# Antibody variants against a DUF5675 family protein

The target was a DUF5675 family protein from Flavobacterium psychrophilum.

Target sequence: MENKAFLRRFLKTDYYTLGKLQLFNAGNKMIYECYTMELPYNDNQHAISCIPAGSYEVIFNISPKFGEGYLVKNVINRSSILFHTGNYPRDTHGCLLVADNYDLKNPYENSCLINSKRAMNRLLSINVKNFTLKITELC

Starting Fv, with the heavy chain (HC) and light chain (LC) each numbered sequentially: VH: QVQLVQSGAEVKKPGASVKVSCKASGYTFTIYYIHWVRQAPGQGLEWMGRIIISNGDTKYAPRLQDRVTMTRDTSTSTVYMELSSLRSEDTAVYYCARTYYGSLDYWGQGTTVTVSS VL: DVVMTQSPLSLPVTLGQPASISCKSSQSWDEGYEASLLNWFQQRPGQSPRRLIYEASKRASGVPDRFSGSGSGTDFTLKISRVEAEDVGVYYCMQFTETPVTFGQGTRLEIK

The predicted pose of the binder on its target:
């Protein structure tokens, strides 16, 4: 049995996509949960789109820009798709921002993530080398 | 407080169309989705479709796809559901409901549509 | 389409006694995981549906603690620990994972 994560995208806007991420160990116990923010889907285009729904492998990675993190592998026509910190849609060019919560504001383009660094530190603290990721879109 | 207030009851003849409105208040209208669910007399609940308010994208139940249209007006915080080519089987109470993660958390009061000759 | 099957369809109960309603899904979601998007609604006579339970087991705000939900995979249960007169109505389960969104047939709860 392998570690498995599920990302359920539950709210799509012209400015961002909100999701809920849950990670389970090989014994089917939930070991991590957070919210995510991604760009809207725009035909998987570089820098302006979130990645397609589907299944991916995720590995631990160290990058020059973000340090320790997790890399989403095997995204068709995309590279360097990471889980990393950030608070606003402008903080990503297609990566998955993590957070403990979010703050929905009026106008909604000013909505932001809350405690992104804390959420990322919690993810790293589980010390998992890899997991599968299934991304789905809720109704 | 979150409220969804629907338009009043309608009586229609077969072959006509009906357009039901749902006015939202108490939250940021453009952030959430609106679903429509109907209930024929003495029957259960049937999902009709939903609209994403921020961009207008829709998804409809396959059995109604050719006859239902959902639109929104963000300036009035109002969603519309239009059902065309009405049949007697379309006699029902029509509800709008707001999406909250994995659920429908607030429902309108319902709009009775009666289709009779 | 995911078919949601409720039983019983009619449930006469004596005041103060427990009640239990089953909902079975024609398919399972996210195998072996707890975060089901299974909902329970109450519809009192002449009223709109009211949310009771979401995510299979979480009570909605303002719902009395005599209501509880449980289950995973394909089998889900709504329980009322002590039925009160205001509990009369029809109860629906709903899956919200896949379109079309589908409901159980409803369970009519009545006081004997």
């Amino acid at each position: 049995m392998e570690n498995k994560a599920f990302l359920r995208r539950f709210l799509k806007t012209d400015y961002y996509t909100l999701g809920k991420l849950q990670l389970f160990n090989a014994g089917n116990k939930m070991i991590y949960e957070c919210y995510t923010m991604e760009l809207p889907y725009n035909d998987n285009q570089h820098a302006i789109s979130c990645i397609p729904a589907g299944s991916y492998e995720v590995i631990f990675n160290i990058s020059p820009k973000f340090g320790e993190g997790y890399l989403v592998k095997n995204v068709i026509n995309r590279s360097s798709i990471l889980f990393h910190t950030g608070n606003y849609p402008r903080d990503t060019h297609g990566c998955l921002l993590v957070a403990d919560n979010y703050d929905l504001k009026n106008p909604y383009e000013n909505s932001c993530l809350i405690n992104s660094k804390r959420a990322m530190n919690r993810l790293l603290s589980i010390n998992v080398k890899n997991f599968t990721l299934k991304i789905t879109e809720l109704c | 407080q979150v409220q969804l207030v629907q338009s009043g009851a309608e009586v229609k003849k077969p072959g006509a169309s009906v357009k039901v409105s749902c006015k939202a208040s108490g939250y940021t209208f453009t952030i959430y989705y609106i679903h429509w669910v109907r209930q024929a007399p003495g029957q259960g609940l049937e999902w009709m479709g939903r609209i994403i308010i921020s961009n207008g994208d829709t998804k409809y139940a396959p059995r109604l796809q050719d006859r239902v249209t959902m639109t929104r007006d963000t300036s009035t915080s109002t969603v519309y559901m239009e059902l065309s080519s009405l049949r007697s089987e379309d006699t029902a109470v029509y509800y709008c409901a707001r999406t909250y993660y994995g659920s429908l958390d607030y429902w309108g009061q319902g709009t009775t549509v009666t289709v009779s000759s | 389409d995911v078919v949601m099957t409720q039983s019983p369809l009619s449930l006469p109960v004596t005041l103060g006694q427990p009640a239990s309603i089953s909902c079975k899904s024609s398919q399972s979601w996210d195998e072996g995981y707890e975060a089901s998007l299974l909902n329970w609604f109450q519809q009192r006579p002449g009223q709109s549906p009211r949310r009771l339970i979401y995510e299979a087991s979480k009570r909605a705000s303002g719902v009395p603690d005599r209501f509880s939900g449980s289950g995973s995979g394909t089998d889900f249960t709504l329980k009322i620990s002590r039925v009160e007169a205001e509990d009369v109505g029809v109860y629906y389960c709903m899956q919200f994972t896949e379109t079309p969104v589908t409901f159980g047939q409803g369970t009519r709860l009545e006081i004997k």

All structures and outcomes described here are predictions from a model and have not been measured.

## Design 1

When HC I31L + Y33I + Y101F was introduced, predicted binding weakened greatly. In the starting design, HC I31 lay against target L11, L104 and Y108, and HC Y101 against target F10, K20 and L138. HC Y33 touched target L11 and C139 and hydrogen-bonded to the K12 backbone. Isoleucine cannot make that side-chain bond, but the variant had no reliable pose, and no single mutation could be blamed.

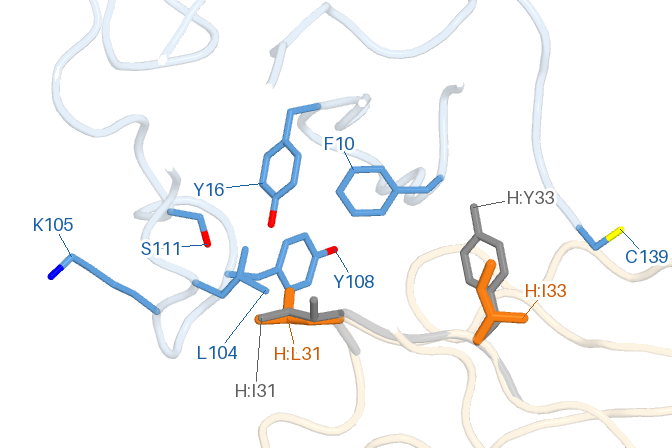
HC I31L + Y33I laid onto the starting pose near target F10, L104 and Y108, with old side chains gray, new ones orange and target residues blue. Each close-up shows one of several predicted models, with close polar atoms joined by dashes; the text goes by what most predictions agree on, which may be fewer bonds.

## Design 2

The HC Y101L + LC A35P variant was expected to bind more weakly than the current lead, still the starting design. Leucine removed the ring that met target F10, K20 and L138, while proline could have constrained the loop where LC A35 grazed target R8 and Q22. The new contacts were too uncertain to test either idea.

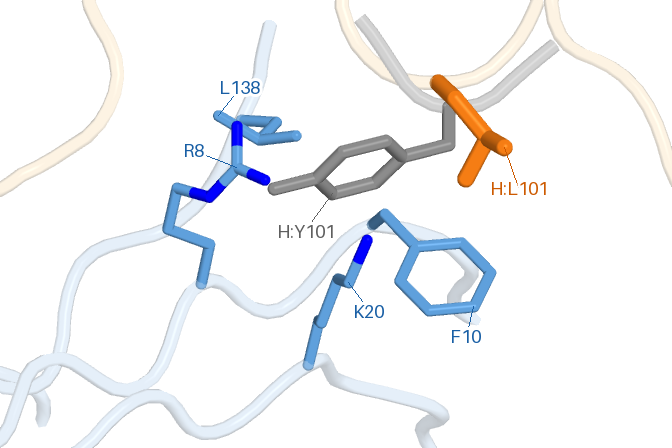
HC Y101L beside target R8, F10, K20 and L138.

## Design 3

Judged against the current lead, the HC N55D variant's modelled hold on the target was looser. HC N55 had only brushed target D14. The variant could not be placed with confidence, but repulsion between two neighbouring aspartates was a plausible cause.

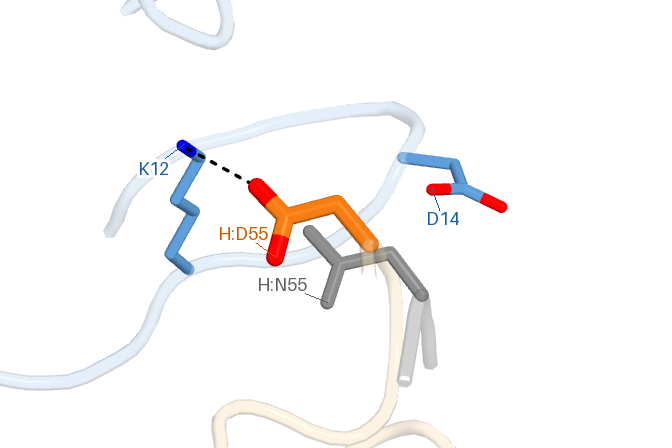
HC N55D near target K12 and D14.

## Design 4

With HC Y33L + N55D introduced, computed affinity fell steeply. No dependable pose emerged, but the loss exceeded that of HC N55D alone, pointing to an added cost at HC 33. Leucine probably could not replace a tyrosine that both packed against target L11 and C139 and bonded to the K12 backbone.

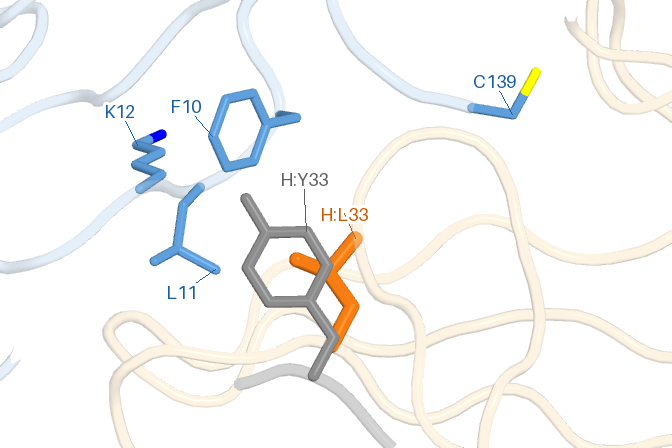
HC Y33L among target F10, L11, K12 and C139.

## Design 5

The predicted binding outlook for HC Y33T + LC D30S + LC Y33I was strongly negative. LC D30 had rested on target F6, and LC Y33 on target F6 and F24; what replaced these contacts was unresolved. Losing HC Y33 again accompanied a large drop, so the result said little about either LC mutation.

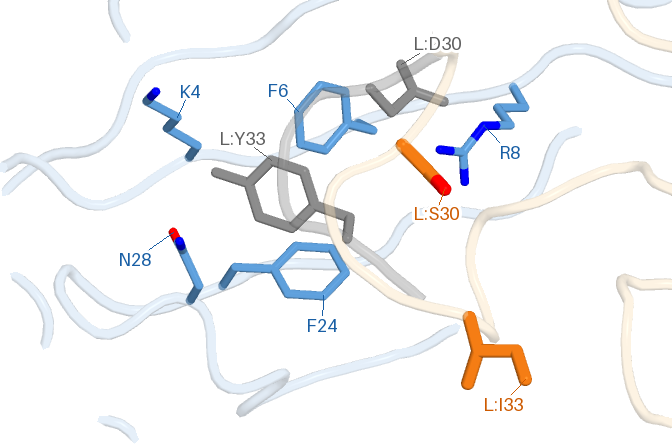
LC Y33I + D30S laid onto the starting pose near target K4, F6 and F24.

## Design 6

Bearing HC Y101F + LC Y33W, the antibody was predicted to bind less strongly. Both positions stayed aromatic, but HC 101 lost its hydroxyl near target F10 and K20, and LC 33 grew bulkier beside target F6 and F24. Either might have hurt, and there was no trustworthy pose to distinguish them.

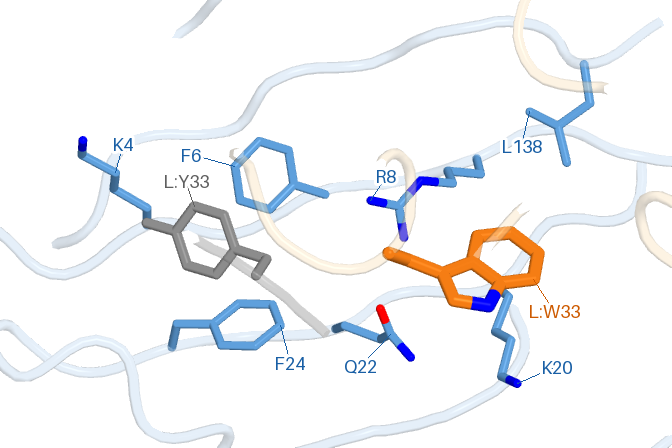
LC Y33W laid onto the starting pose near target K4, F6 and F24.

## Design 7

When HC S54G + Y101R went in, modelled binding weakened. Serine had touched target T13 and hydrogen-bonded to the K12 backbone, and glycine offered no side chain there. Arginine put a positive charge where tyrosine had lain against target K20. Both were plausible costs, although the variant's placement remained uncertain.

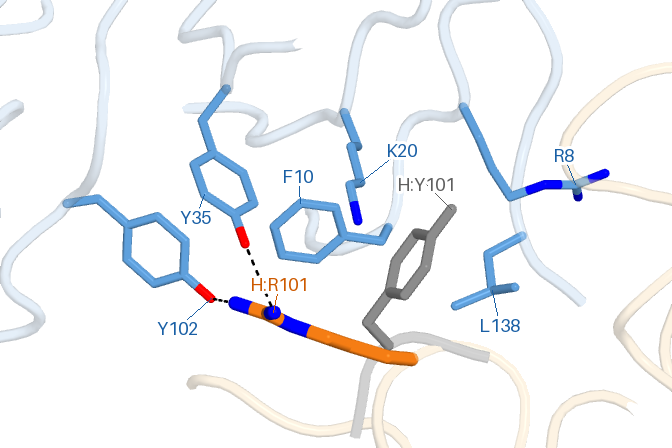
HC Y101R near target R8, F10, K20 and Y35.

## Design 8

The HC Y101L variant was expected to show weaker binding than the current lead. Although it gave no convincing pose, it isolated one mutation from design 2. Hydrophobicity alone seemed insufficient against target F10, K20 and L138, which may prefer tyrosine's flat ring and polar tip.

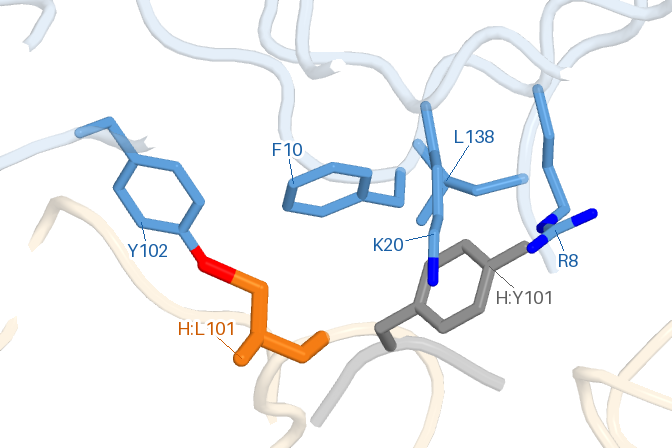
HC Y101L with target R8, F10, K20, Y102 and L138.

## Design 9

Compared with the current lead, the LC K58R variant had a far firmer predicted hold. Lysine had sat near the like charge of target K20. Arginine kept that neighbour but added a salt bridge to target E33, perhaps formed more readily by its long side chain and broad charged group.

Contacts shifted elsewhere too. LC E31 paired with target K4, and backbone hydrogen bonds linked HC T30 to target Y108 and LC G32 to target N28. HC I31 left target L11, and HC S54 lost its bond to target K12. This variant became the current lead.

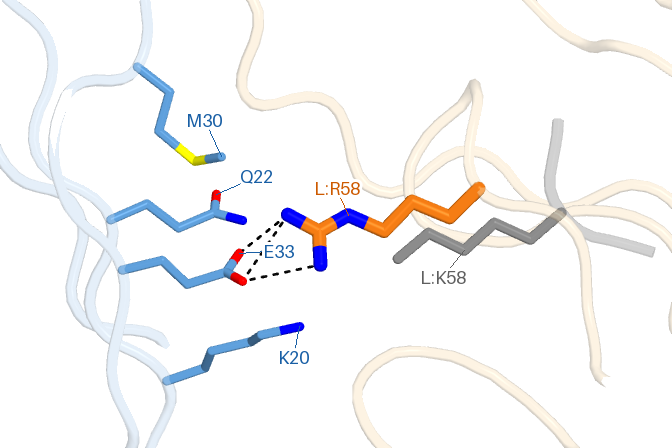
LC K58R beside target K20, Q22 and E33.

## Design 10

With HC Y101L + LC E34L + LC L37V added, predicted affinity dropped sharply. In the current lead, HC Y101 and LC L37 both packed against target R8 and L138, and LC E34 made a backbone hydrogen bond to target N28. Shrinking two side chains on one patch may have loosened it, though no reliable complex was obtained. HC Y101L had already been unfavourable alone.

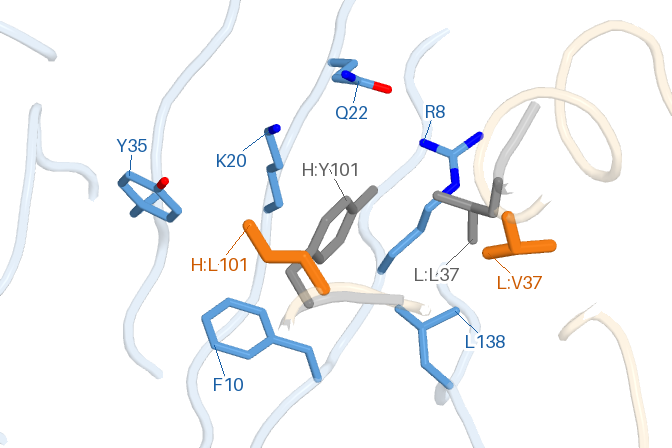
HC Y101L + LC L37V near target R8, F10, K20 and L138.

## Design 11

The computed binding outlook for LC Y33I + A35G + V101L was positive. At LC 33, isoleucine kept target F6 and F24 but gave up tyrosine's contacts with target M1, E2, K4 and N28. LC G35 retained the backbone hydrogen bond to target R8 while shedding alanine's packing on F6 and F24. Unlike valine, LC L101 had no steady contact with target C139.

Meanwhile, HC W47 and R50 met target C139, HC T28 reached target N106, and LC G32 lost its bond to target N28. The local losses did not explain the improvement, which may have come from the Fv settling differently. All three mutations were carried forward in the current lead.

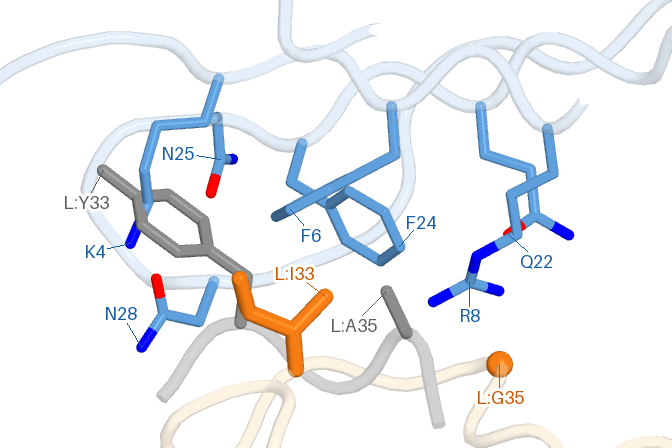
LC Y33I + A35G beside target F6, R8, F24 and N28.

## Design 12

Carrying LC I33L + T99Y, the antibody was predicted to bind much less strongly. LC I33 had fitted against target F6 and F24, and LC T99 against target C139. Tyrosine may have crowded that cysteine, or leucine's different branching may have suited the phenylalanines poorly. The modelled complex was too uncertain to decide.

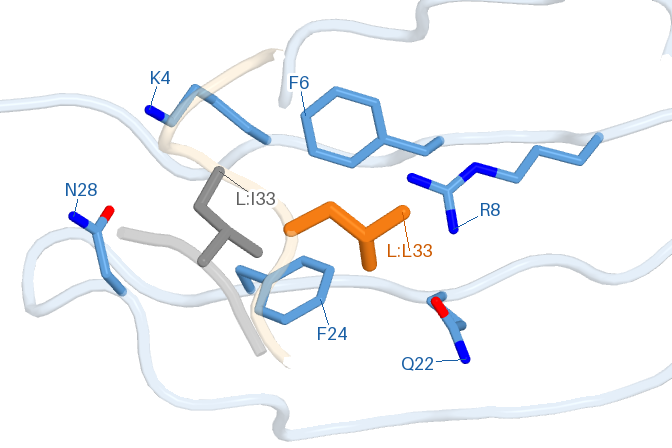
LC I33L laid onto the current lead's pose near target F6, F24 and N28.

## Design 13

When HC Y101N was introduced, predicted binding weakened severely. The tyrosine had hydrogen-bonded to target R8 and packed against R8, F10, K20 and L138. Asparagine's contacts could not be established, but it was probably too small to cover that surface, despite its ability to form hydrogen bonds.

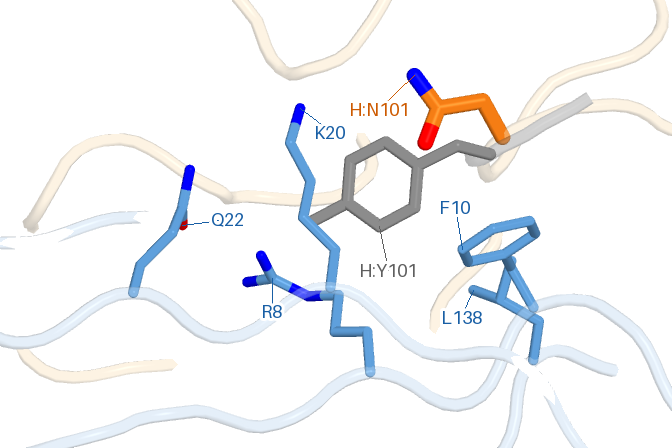
HC Y101N among target R8, F10, K20 and L138.

## Design 14

The HC Y101R + LC L37I variant was expected to bind far more weakly than the current lead. Arginine kept target F10 and packed against and hydrogen-bonded to target Y35, but it lost R8 and L138 and brought a like charge near K20. LC I37 retained target L138 while losing R8.

HC Y32 also left target L11, and the bridge from LC R58 to target E33 broke. These losses apparently outweighed any relief from separating the like charges of LC E55 and target E33.

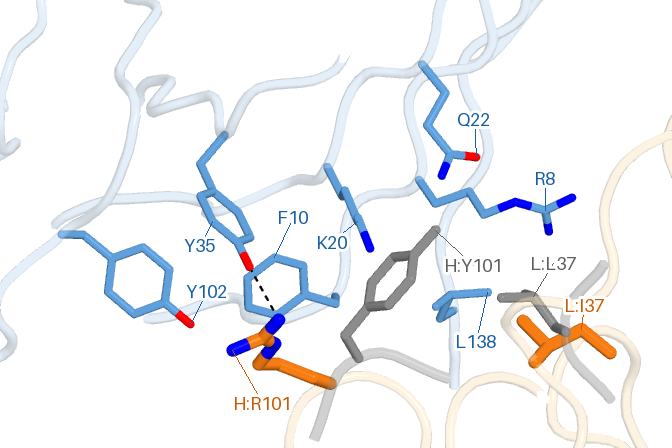
HC Y101R + LC L37I with target R8, F10, K20, Y35 and L138.

## Design 15

Judged against the current lead, HC Y100V + LC T99A gave a firmer modelled hold. HC Y100 had packed against target F10 and Y102 and hydrogen-bonded to the latter, whereas valine only grazed F10. LC A99 kept threonine's contact with target C139.

Elsewhere, HC Y33 gained target F10, and LC D30 gained target F6 and a salt bridge to K134, while LC F96 left target C139. Smaller side chains may have let their neighbours seat better, although neither mutation was tested alone. The pair was kept in the current lead.

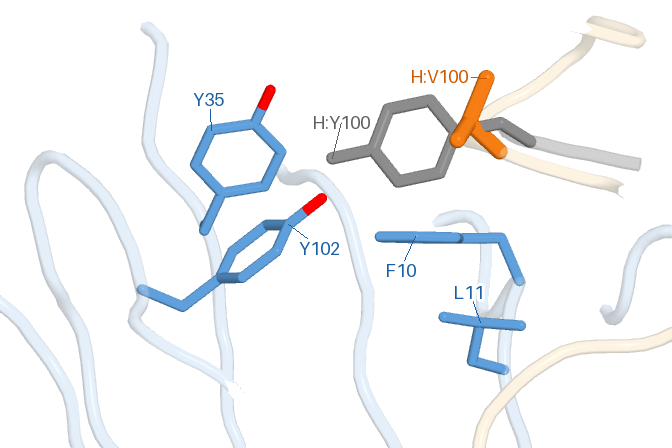
HC Y100V near target F10, L11, Y35 and Y102.

## Design 16

With HC Y32F introduced, computed affinity held about steady. Phenylalanine preserved the packing on target L11 and also touched L104, suggesting that neither the hydroxyl nor the extra contact mattered much. The mutation was not carried forward.

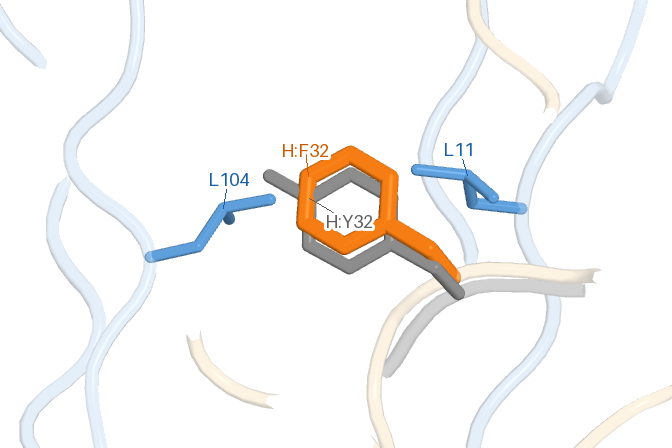
HC Y32F beside target L11 and L104.

## Design 17

The predicted binding outlook for HC Y101E + LC R58K was negative. Glutamate kept target F10, formed a salt bridge with K20 and hydrogen-bonded to Y35 and Y102, but surrendered tyrosine's contacts with R8 and L138. HC Y32 lost target L11, HC Y33 lost target F10, and HC S54 lost its bond to target K12.

LC K58 still bridged to target E33, so that bridge did not require arginine and may not fully explain design 9. Lost packing was a plausible cost here, but the two mutations could not be separated. The current lead stood.

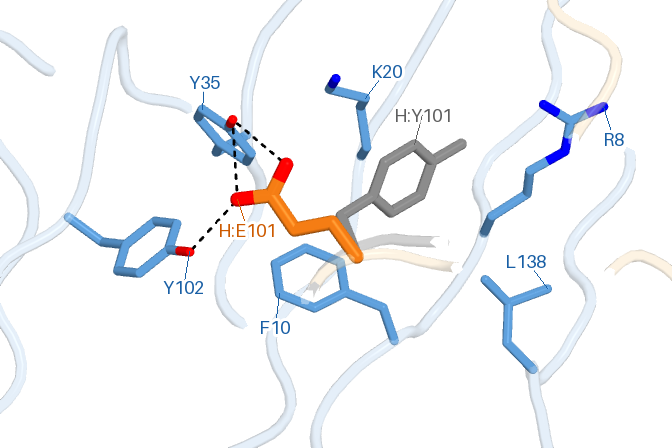
HC Y101E near target R8, F10, K20, Y35 and Y102.

## The best design and what the target favours

Design 15 ranked best overall, with predicted binding far stronger than the start. It carried HC Y100V and LC Y33I + A35G + K58R + T99A + V101L.

Final sequence: VH: QVQLVQSGAEVKKPGASVKVSCKASGYTFTIYYIHWVRQAPGQGLEWMGRIIISNGDTKYAPRLQDRVTMTRDTSTSTVYMELSSLRSEDTAVYYCARTVYGSLDYWGQGTTVTVSS VL: DVVMTQSPLSLPVTLGQPASISCKSSQSWDEGIEGSLLNWFQQRPGQSPRRLIYEASRRASGVPDRFSGSGSGTDFTLKISRVEAEDVGVYYCMQFTEAPLTFGQGTRLEIK

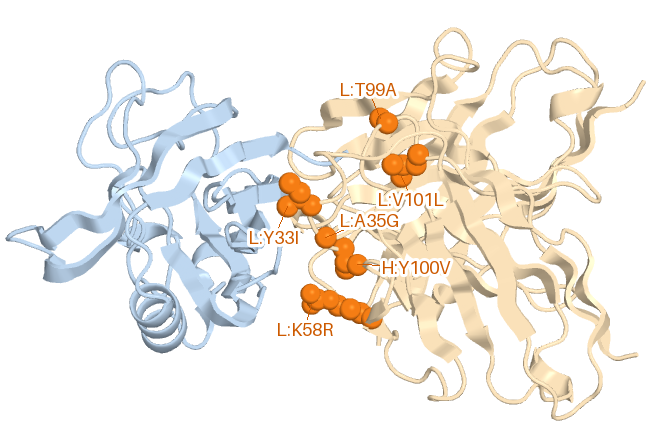
The whole final complex, with the target pale blue, the binder pale orange and side chains that differ from the start as orange spheres.

The predictions favoured two tyrosines as anchors. HC Y101 covered target R8, F10, K20 and L138 and hydrogen-bonded to R8, with LC L37 sharing that patch. HC Y33 covered target F10, L11 and C139 and bonded to the K12 backbone. Every design replacing either tyrosine fared worse, although HC Y33 was never changed alone. At HC 32, either tyrosine or phenylalanine served against target L11.

Arginine at LC 58, facing target E33, was the one mutation predicted to help greatly by itself. The predictions also favoured isoleucine at LC 33 against target F6 and F24, glycine at LC 35 by target R8, alanine at LC 99 by target C139, valine at HC 100 and leucine at LC 101, though only as tested in combination. Most of these were smaller than the residues they replaced, so more local contact was not always better.

The predictions argued against aliphatic, small polar or charged replacements for HC Y101, against aspartate at HC 55 beside target D14 and, less certainly, against a bulky ring at LC 99.